# Side-chain changes in a minibinder for a BlaI/MecI/CopY family regulator

A phenylalanine on one helix of the target presents its ring to two helices of a 77-residue minibinder. The target is a bacterial transcriptional regulator of the BlaI/MecI/CopY family.

Target sequence: MKKLSEREEEIMSVLWNHDGPLFIREIIDRLVKEGEPRPNFSTIATFVRGLESKGWLAHEYIGNCNRYYPIRELADYQSQSLKSLVNRFFGGSFLNLVSTLVGNEKISKDEMNKLFDEIERQRKENES

Starting binder sequence: PSAYLRLLVEISLTLLRYYKKPIDNDGDGGGDDAAAERAQAEEAFMAAMVLAYYLRRNLPPEDAAEHERQMRRILFP

Predicted complex (target, then binder):
């Protein structure tokens, strides 16, 4: 899966953070940043159509216009980006990545199971 | 918490989401692909737990508690 451009990520972020489909004008409204000019409609429409052709968005027809919604999850994009990084720079090993980040701290399978059980126990206690 | 610790939190949660991702092996891709995906998912879980252990010891208590709640939501939806 190819990495999204900065503008493509901004558009997807708008859609991932909104509940329901948006018209292109509504996407533009949410892209506008303080102190910056409003993006050109045709420019954003071109990005939106490109994202749709790449399988990130779909549309529905309503009010004589298309409204757009995401068809891939933010979590999927995050996971794929991390996998790509690990494969390119850490030999496909998530443990190599994490060991590099935190040093050579090692945790046994027993300690992992204890931490997992403690997390589950605390969830039940806090939610009761 | 520092920007570095916040990054480690996000990496740990992403690894857990990767671990929880369904593995589809009913297609023509075959069992070797599914087995490799499962093995990598298990490694992601182990990596997330190493990060969780480190973060539990290095985050402020309030942030560590929130991180553990976030992990629980992913692991036990």

Every structure and every effect described here comes from computational prediction, with nothing measured. Each candidate is compared with the parent sequence, meaning the best design up to that point. Changes are always in the binder, and they carry forward only where stated.

## 1. Ala47Tyr

Ala47, on binder helix 2, sits against the target's Phe94, Leu95 and Val98. Which way does predicted affinity move with Ala47Tyr?

Downward. The candidate cannot be placed reliably on the target, so its contacts are unknown. A space that suits a methyl group probably has no room for a phenol ring.

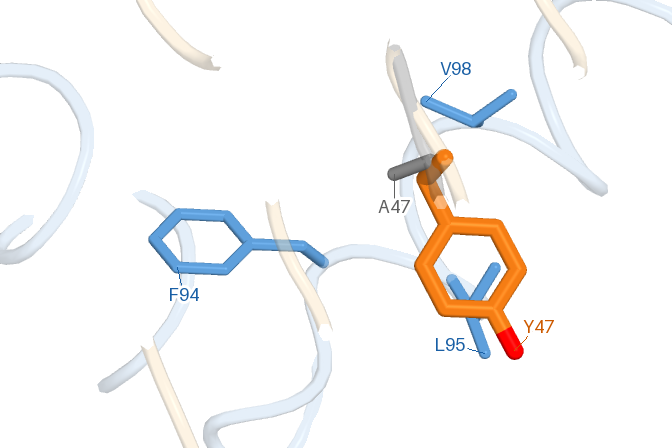
Ala47Tyr laid onto the parent's pose, with the old side chain gray, the new one orange and target Phe94, Leu95 and Val98 blue. Only one of the repeated predictions is pictured each time, with dashes for its possible hydrogen bonds; some don't hold up in repeat predictions, and the text doesn't count them.

## 2. Tyr4Glu/Arg56Tyr

Tyr4 on helix 1 hydrogen-bonds to the backbone of target Leu101, while Arg56 on helix 2 grazes target Leu115. Is Tyr4Glu/Arg56Tyr predicted to be a poorer binder than the parent sequence?

Yes, a poorer one. No dependable bound arrangement emerges. A carboxylate beside a nonpolar leucine may be costly, but either change could be responsible.

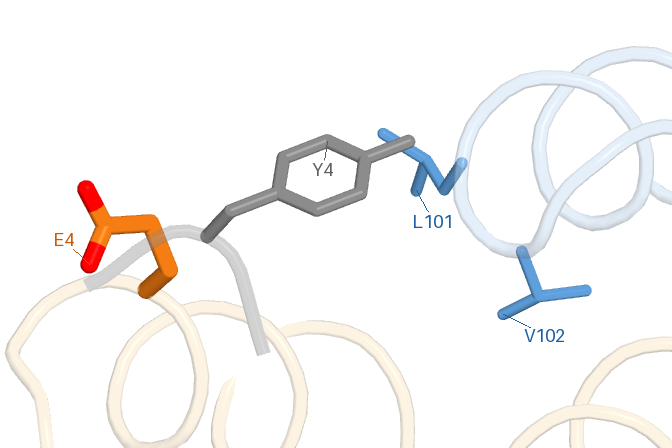
Tyr4Glu beside target Leu101 and Val102.

## 3. Glu43Lys/Leu51Ser

On helix 2, Glu43 hydrogen-bonds to the target's Ser93 and Phe94 backbone and touches its Leu95. Leu51 rests on target Val98. Is Glu43Lys/Leu51Ser positive, negative or null for computed affinity?

Negative, most likely. The binder's position becomes uncertain. Lysine cannot accept hydrogen bonds as glutamate does, and serine gives up nonpolar surface, so both are plausible causes.

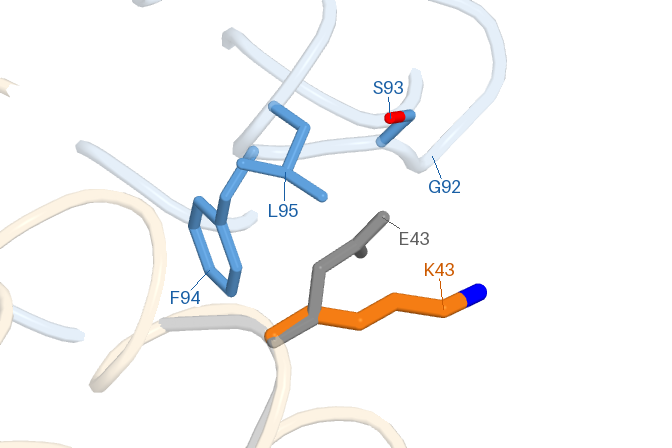
Glu43Lys overlaid on the parent's pose near target Gly92, Ser93, Phe94 and Leu95.

## 4. Leu8Trp/Arg72Asn

Leu8 on helix 1 lies against target Leu101, and Arg72 on helix 3 just reaches target Gln122 and Asn126. Which tag fits the prediction for Leu8Trp/Arg72Asn: better, worse or tie?

Worse. The modelled complex is too uncertain to show contacts. Crowding by the large indole is a reasonable guess, though the loss of arginine may also matter.

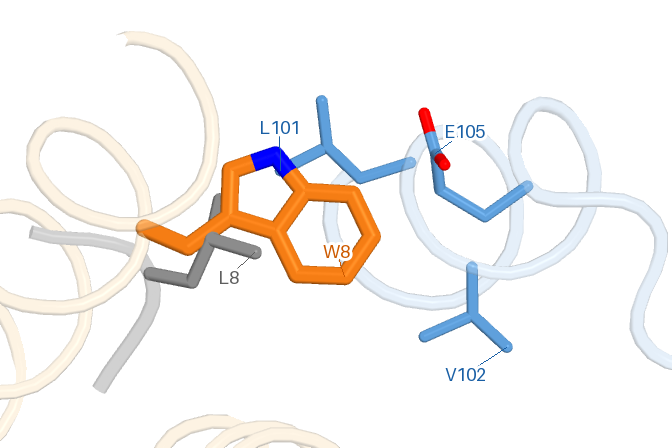
Leu8Trp with target Leu101, Val102 and Glu105.

## 5. Gln40Val

Gln40 on helix 2 hydrogen-bonds to the backbone of target Gly92 and leans on target Phe94. Is it true that Gln40Val leaves predicted binding unaffected?

Yes, essentially unaffected. Valine still meets Phe94, but the Gly92 bond disappears, as does the bond from binder Glu43 to the Phe94 backbone. These bonds may bring little net benefit, since water can also satisfy such groups.

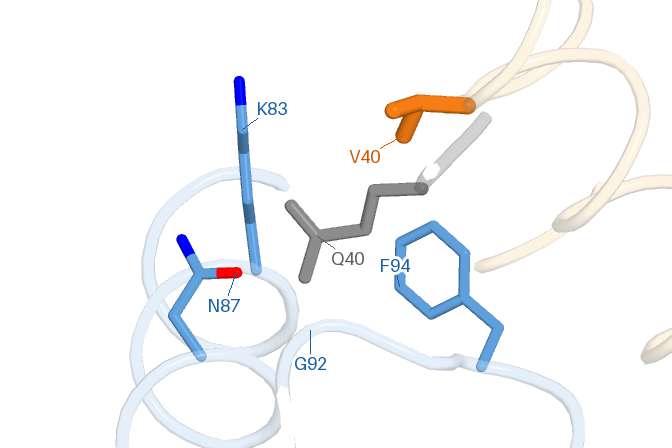
Gln40Val among target Lys83, Asn87, Gly92 and Phe94.

## 6. Met46Phe/Ala47Phe

On helix 2, Met46 touches target Met112, and Ala47 faces target Phe94, Leu95 and Val98. Where does modelled affinity go with Met46Phe/Ala47Phe?

Down. No trustworthy placement is found. Both aromatic replacements of Ala47 accompany a loss, which suggests tight space there, although Phe46 may contribute here.

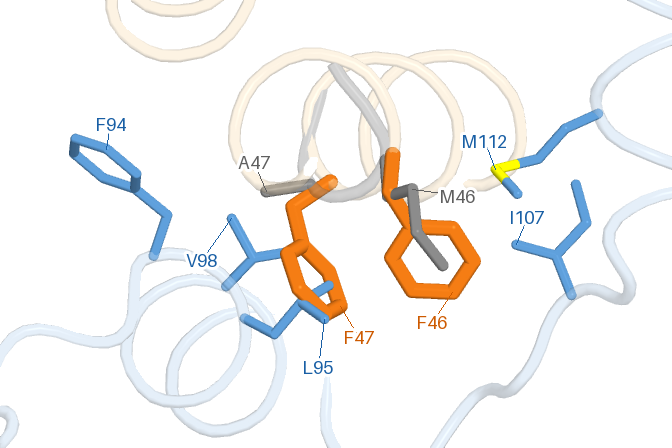
Met46Phe/Ala47Phe laid onto the parent's pose, with target Phe94, Leu95, Val98, Ile107 and Met112.

## 7. Phe45Leu

Phe45 on helix 2 contacts target Phe116. Is the Phe45Leu candidate expected to bind more poorly than the parent sequence?

No, it is predicted to be equivalent. Leucine meets target Ile119 instead, and binder Tyr53 gains contact with target Glu111. One nonpolar contact appears to stand in for another.

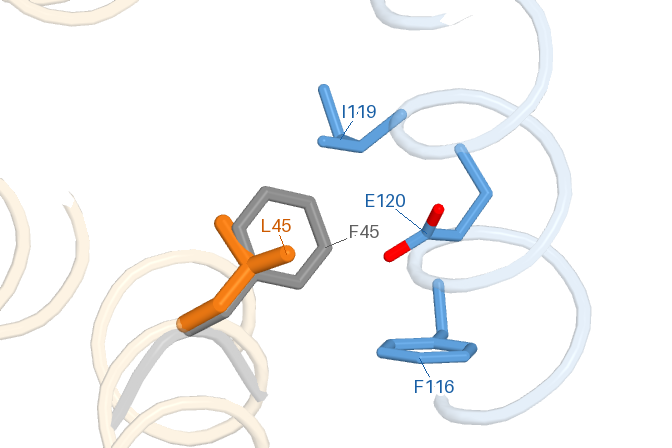
Phe45Leu near target Phe116, Ile119 and Glu120, with the parent laid onto the new pose.

## 8. Tyr4Leu/Tyr54Phe

Tyr4 bonds to the backbone of target Leu101, and Tyr54 on helix 2 rests against target Val102. Does Tyr4Leu/Tyr54Phe rate as positive, negative or null for predicted affinity?

Most likely negative. The candidate lacks a reliable docked position. Losing the ring at position 4 or the hydroxyl at position 54 could explain this, and the pair cannot separate them.

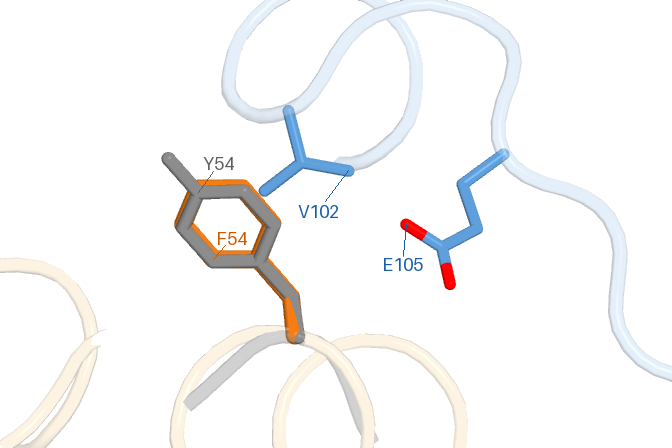
Tyr54Phe overlaid on the parent's pose beside target Val102 and Glu105.

## 9. Tyr18Ile

Tyr18 on helix 1 lies against target Lys83 and Phe94. Is Tyr18Ile computed to be better, worse or a tie?

Better, by a large margin. Isoleucine keeps those partners and adds target Ser79 and Leu82, while binder Arg17 now reaches target Ala75. The compact, branched side chain probably lets helix 1 settle more snugly against the target helix. This candidate becomes the parent sequence.

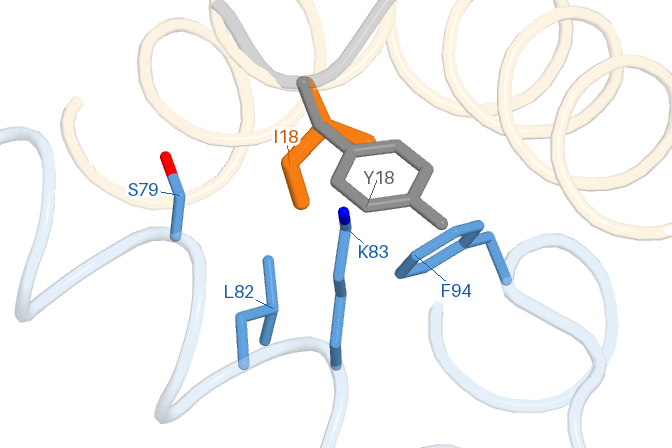
Tyr18Ile with target Ser79, Leu82, Lys83 and Phe94.

## 10. Arg17Phe/Tyr54Leu

Arg17 on helix 1 touches target Ala75, and Tyr54 now contacts target Val102 and Glu105. Would Arg17Phe/Tyr54Leu leave modelled binding unaffected?

No, predicted binding drops. Phe17 covers target Ala75, Asp76 and Ser79, Leu54 adds target Ile107, and gains elsewhere include a salt bridge from binder Glu42 to target Arg123. However, binder Arg56 and Arg57 lose their salt bridges to target Glu118 and Glu105, and binder Arg72 loses its hydrogen bond to target Gln122. These polar losses may outweigh the added packing, with neither change singled out.

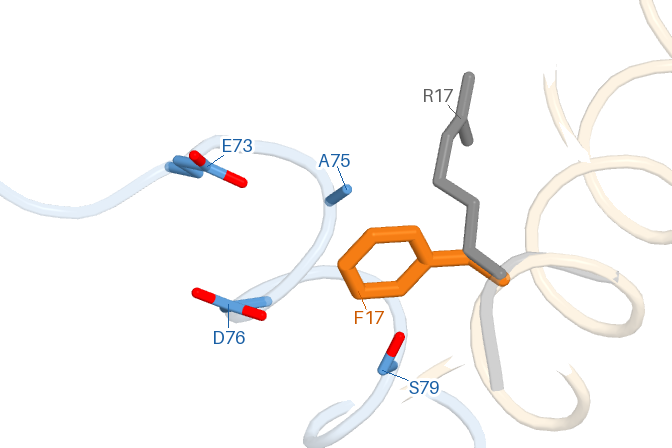
Arg17Phe near target Glu73, Ala75, Asp76 and Ser79, with the parent laid onto the new pose.

## 11. Thr14Ile/Phe76Tyr

Thr14 on helix 1 meets target Gln78 and Leu82. Phe76, in the binder's terminal loop, meets target Phe116, Glu120 and Arg123. In which direction does Thr14Ile/Phe76Tyr move expected affinity?

Neither; it stays about level. Ile14 keeps the same partners. Tyr76 shifts toward target Gln122 and Asn126 and hydrogen-bonds to the target backbone at Ile119 and Arg123. Binder Arg17, Arg57 and Arg72 lose contacts, so gains and losses may cancel.

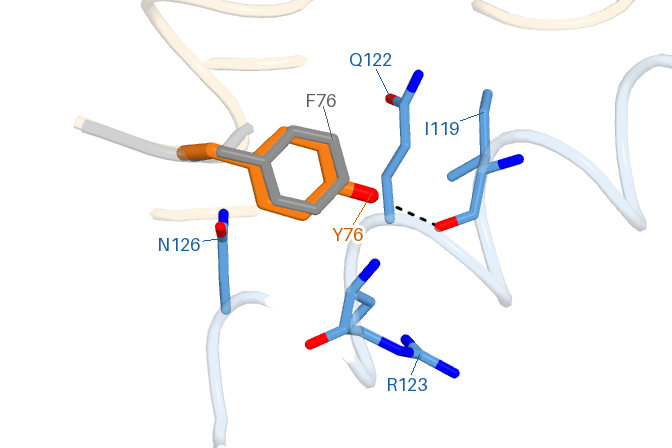
Phe76Tyr with target Ile119, Gln122, Arg123 and Asn126, the parent overlaid on the new pose.

## 12. Lys21His

Lys21, in the loop after helix 1, forms a salt bridge with target Asp76. Is Lys21His a poorer binder than the parent sequence in the prediction?

No, an equivalent one. Histidine makes no lasting contact with the target. The bridge is probably worth little, as is common for charge pairs exposed to water.

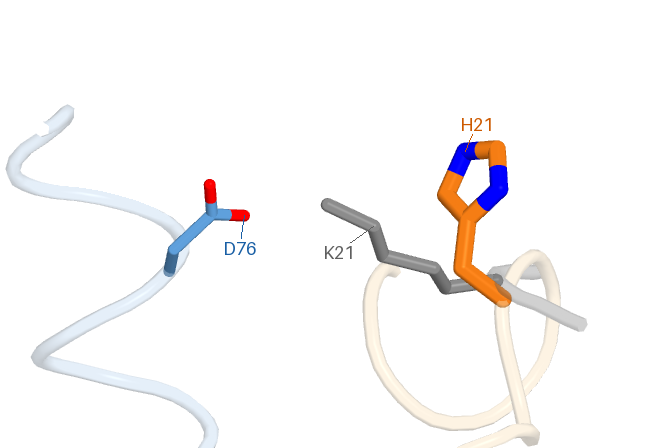
Lys21His and target Asp76.

## 13. Tyr4Phe/Tyr53Arg

Tyr4 touches target Leu101 and bonds to its backbone, while Tyr53 on helix 2 lies on target Ile107. Is Tyr4Phe/Tyr53Arg positive, negative or null for predicted affinity?

Positive, most likely. Phe4 stays against Leu101 without the hydrogen bond. Arg53 keeps the Ile107 contact, forms salt bridges with target Glu105 and Glu111, and hydrogen-bonds to the target backbone at Glu105 and Lys106. Binder Phe45 and Met49 also gain contact with target Met112 and Leu115, respectively.

Arginine seems well matched to this acidic patch, offering a charged tip on a stem that can still pack, but neither change is tested alone. Both carry forward into the new parent sequence.

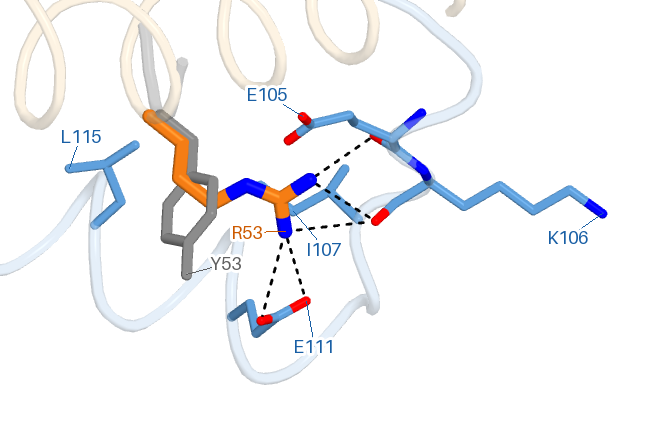
Tyr53Arg among target Glu105, Lys106, Ile107, Glu111 and Leu115.

## 14. Phe4Gly/Ile11Thr

On helix 1, Phe4 rests on target Leu101, and Ile11 only brushes target Leu82 and Leu101. How should the prediction for Phe4Gly/Ile11Thr be tagged: better, worse or tie?

Worse. Gly4 has no consistent target contact, and Thr11 only skims Leu82. Uncovering Leu101 is a likely cost, and both new residues also tend to make helices less stable.

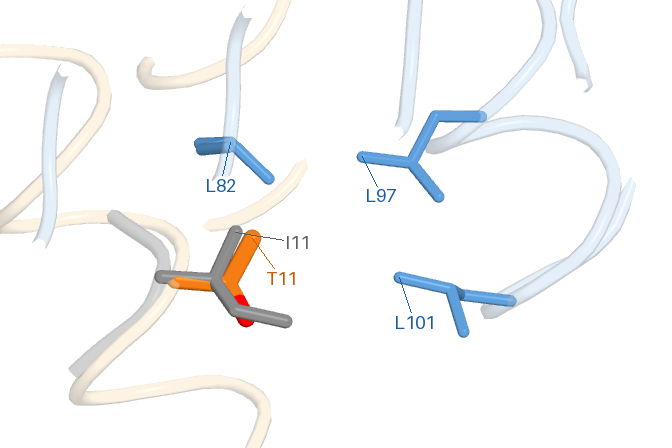
Ile11Thr with target Leu82, Leu97 and Leu101.

## 15. Glu68Asp

Glu68 on helix 3 makes marginal contact with target Ile119 and Gln122. Is it true that Glu68Asp leaves computed binding unchanged?

Yes, essentially unchanged. Aspartate remains at the fringe, where its shorter reach probably matters little. Elsewhere, binder Arg56 gains contact with target Leu115, and binder Gln40 loses its bond to target Gly92.

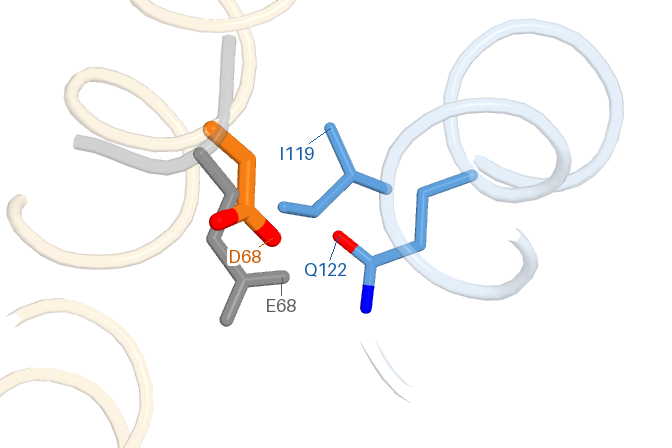
Glu68Asp near target Ile119 and Gln122.

## 16. Glu43Asp

Glu43 hydrogen-bonds to the target's Ser93 and Phe94 backbone and touches its Leu95. Which way does predicted affinity shift with Glu43Asp?

Nowhere; it stays put. Aspartate gives up the Ser93 hydrogen bond but bonds to the backbone of both Phe94 and Leu95, and binder Ala47 regains contact with Leu95. Either carboxylate seems able to cap the free amide groups at the start of this target helix.

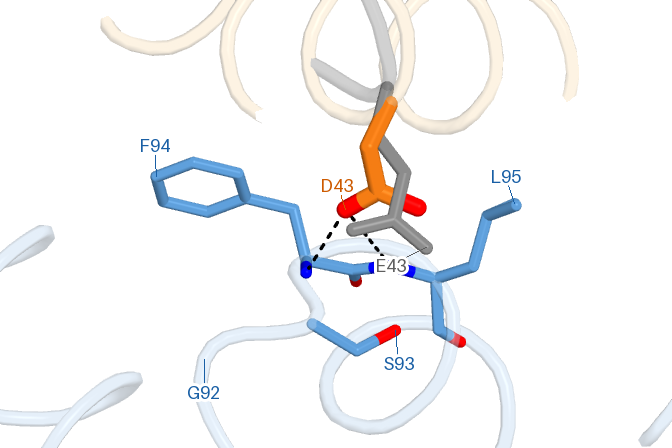
Glu43Asp beside target Gly92, Ser93, Phe94 and Leu95.

## 17. Leu75Ile

Leu75 on helix 3 sits against target Phe116. Is Leu75Ile modelled as a poorer binder than the parent sequence?

No, as a comparable one. Isoleucine keeps that contact, and binder Arg53 adds packing against target Glu111. This spot apparently accepts either branching pattern.

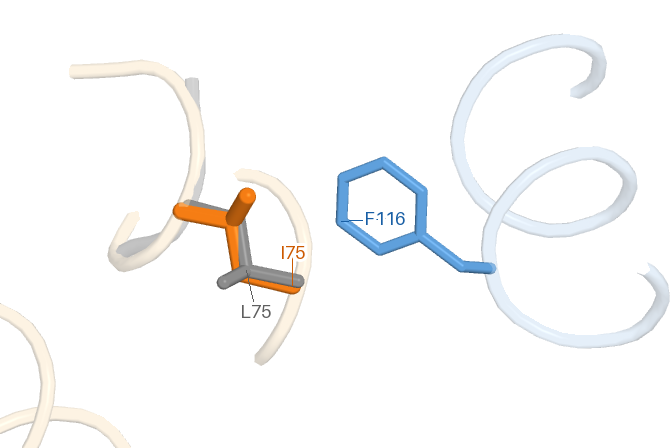
Leu75Ile and target Phe116.

## 18. Glu37Tyr

Glu37 on helix 2 scarcely reaches target Lys83. Does Glu37Tyr rate as positive, negative or null for expected affinity?

Null, most likely. Tyrosine also just grazes Lys83, probably lying too far out for its chemistry to matter. Binder Gln40 loses its hydrogen bonds to target Asn87 and Gly92 without evident cost.

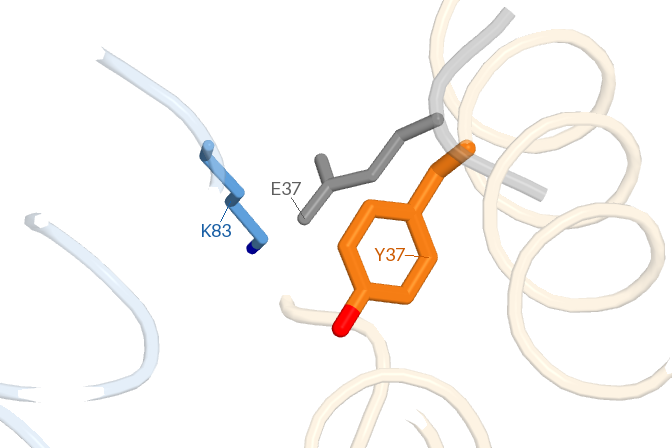
Glu37Tyr and target Lys83.

## The best design and what the target wants

Candidate 13 is the best overall. It carries Tyr4Phe/Tyr18Ile/Tyr53Arg and is predicted to bind far better than the starting design.

Its sequence: PSAFLRLLVEISLTLLRIYKKPIDNDGDGGGDDAAAERAQAEEAFMAAMVLARYLRRNLPPEDAAEHERQMRRILFP

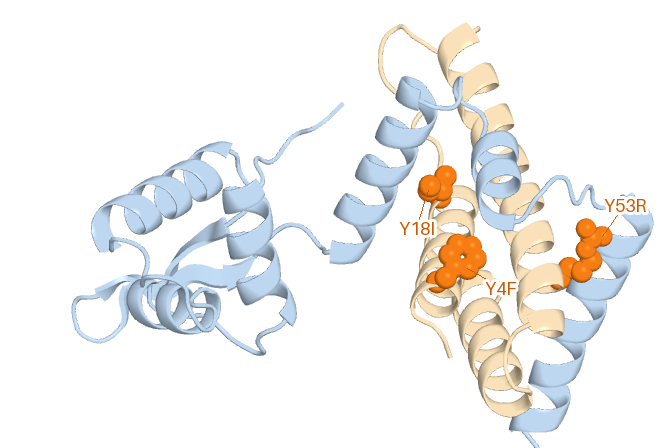
The whole final complex, with the target pale blue, the binder pale orange and the Tyr4Phe/Tyr18Ile/Tyr53Arg side chains as orange spheres.

The predictions favor a closely fitted nonpolar core around target Leu82, Phe94 and Val98. Isoleucine at binder position 18 gives the clearest benefit, and position 47 appears to need a small side chain such as alanine. Binder Leu15, Ala44, Val50 and Leu51 complete this surface. Near target Leu101 and Val102, the favored designs keep an aromatic ring at position 4 along with Leu8 and Tyr54, though that evidence comes from paired changes. Near target Phe116, positions 45 and 75 tolerate the similar nonpolar residues tried.

Around the core, the predictions favor a carboxylate at position 43, facing the target backbone at Phe94, and arginine at position 53, facing target Glu105 and Glu111, though the latter is tested only alongside Phe4. Binder Arg56 and Arg57 add salt bridges to target Glu118 and Glu105. The changes tried at positions 21, 37, 40 and 68 make little difference.

The predictions argue against an aromatic ring at position 47. More tentatively, they disfavor extra bulk at 8, a positive charge at 43, a small polar residue at 51, and the loss of the ring at 4 or the tyrosine at 54.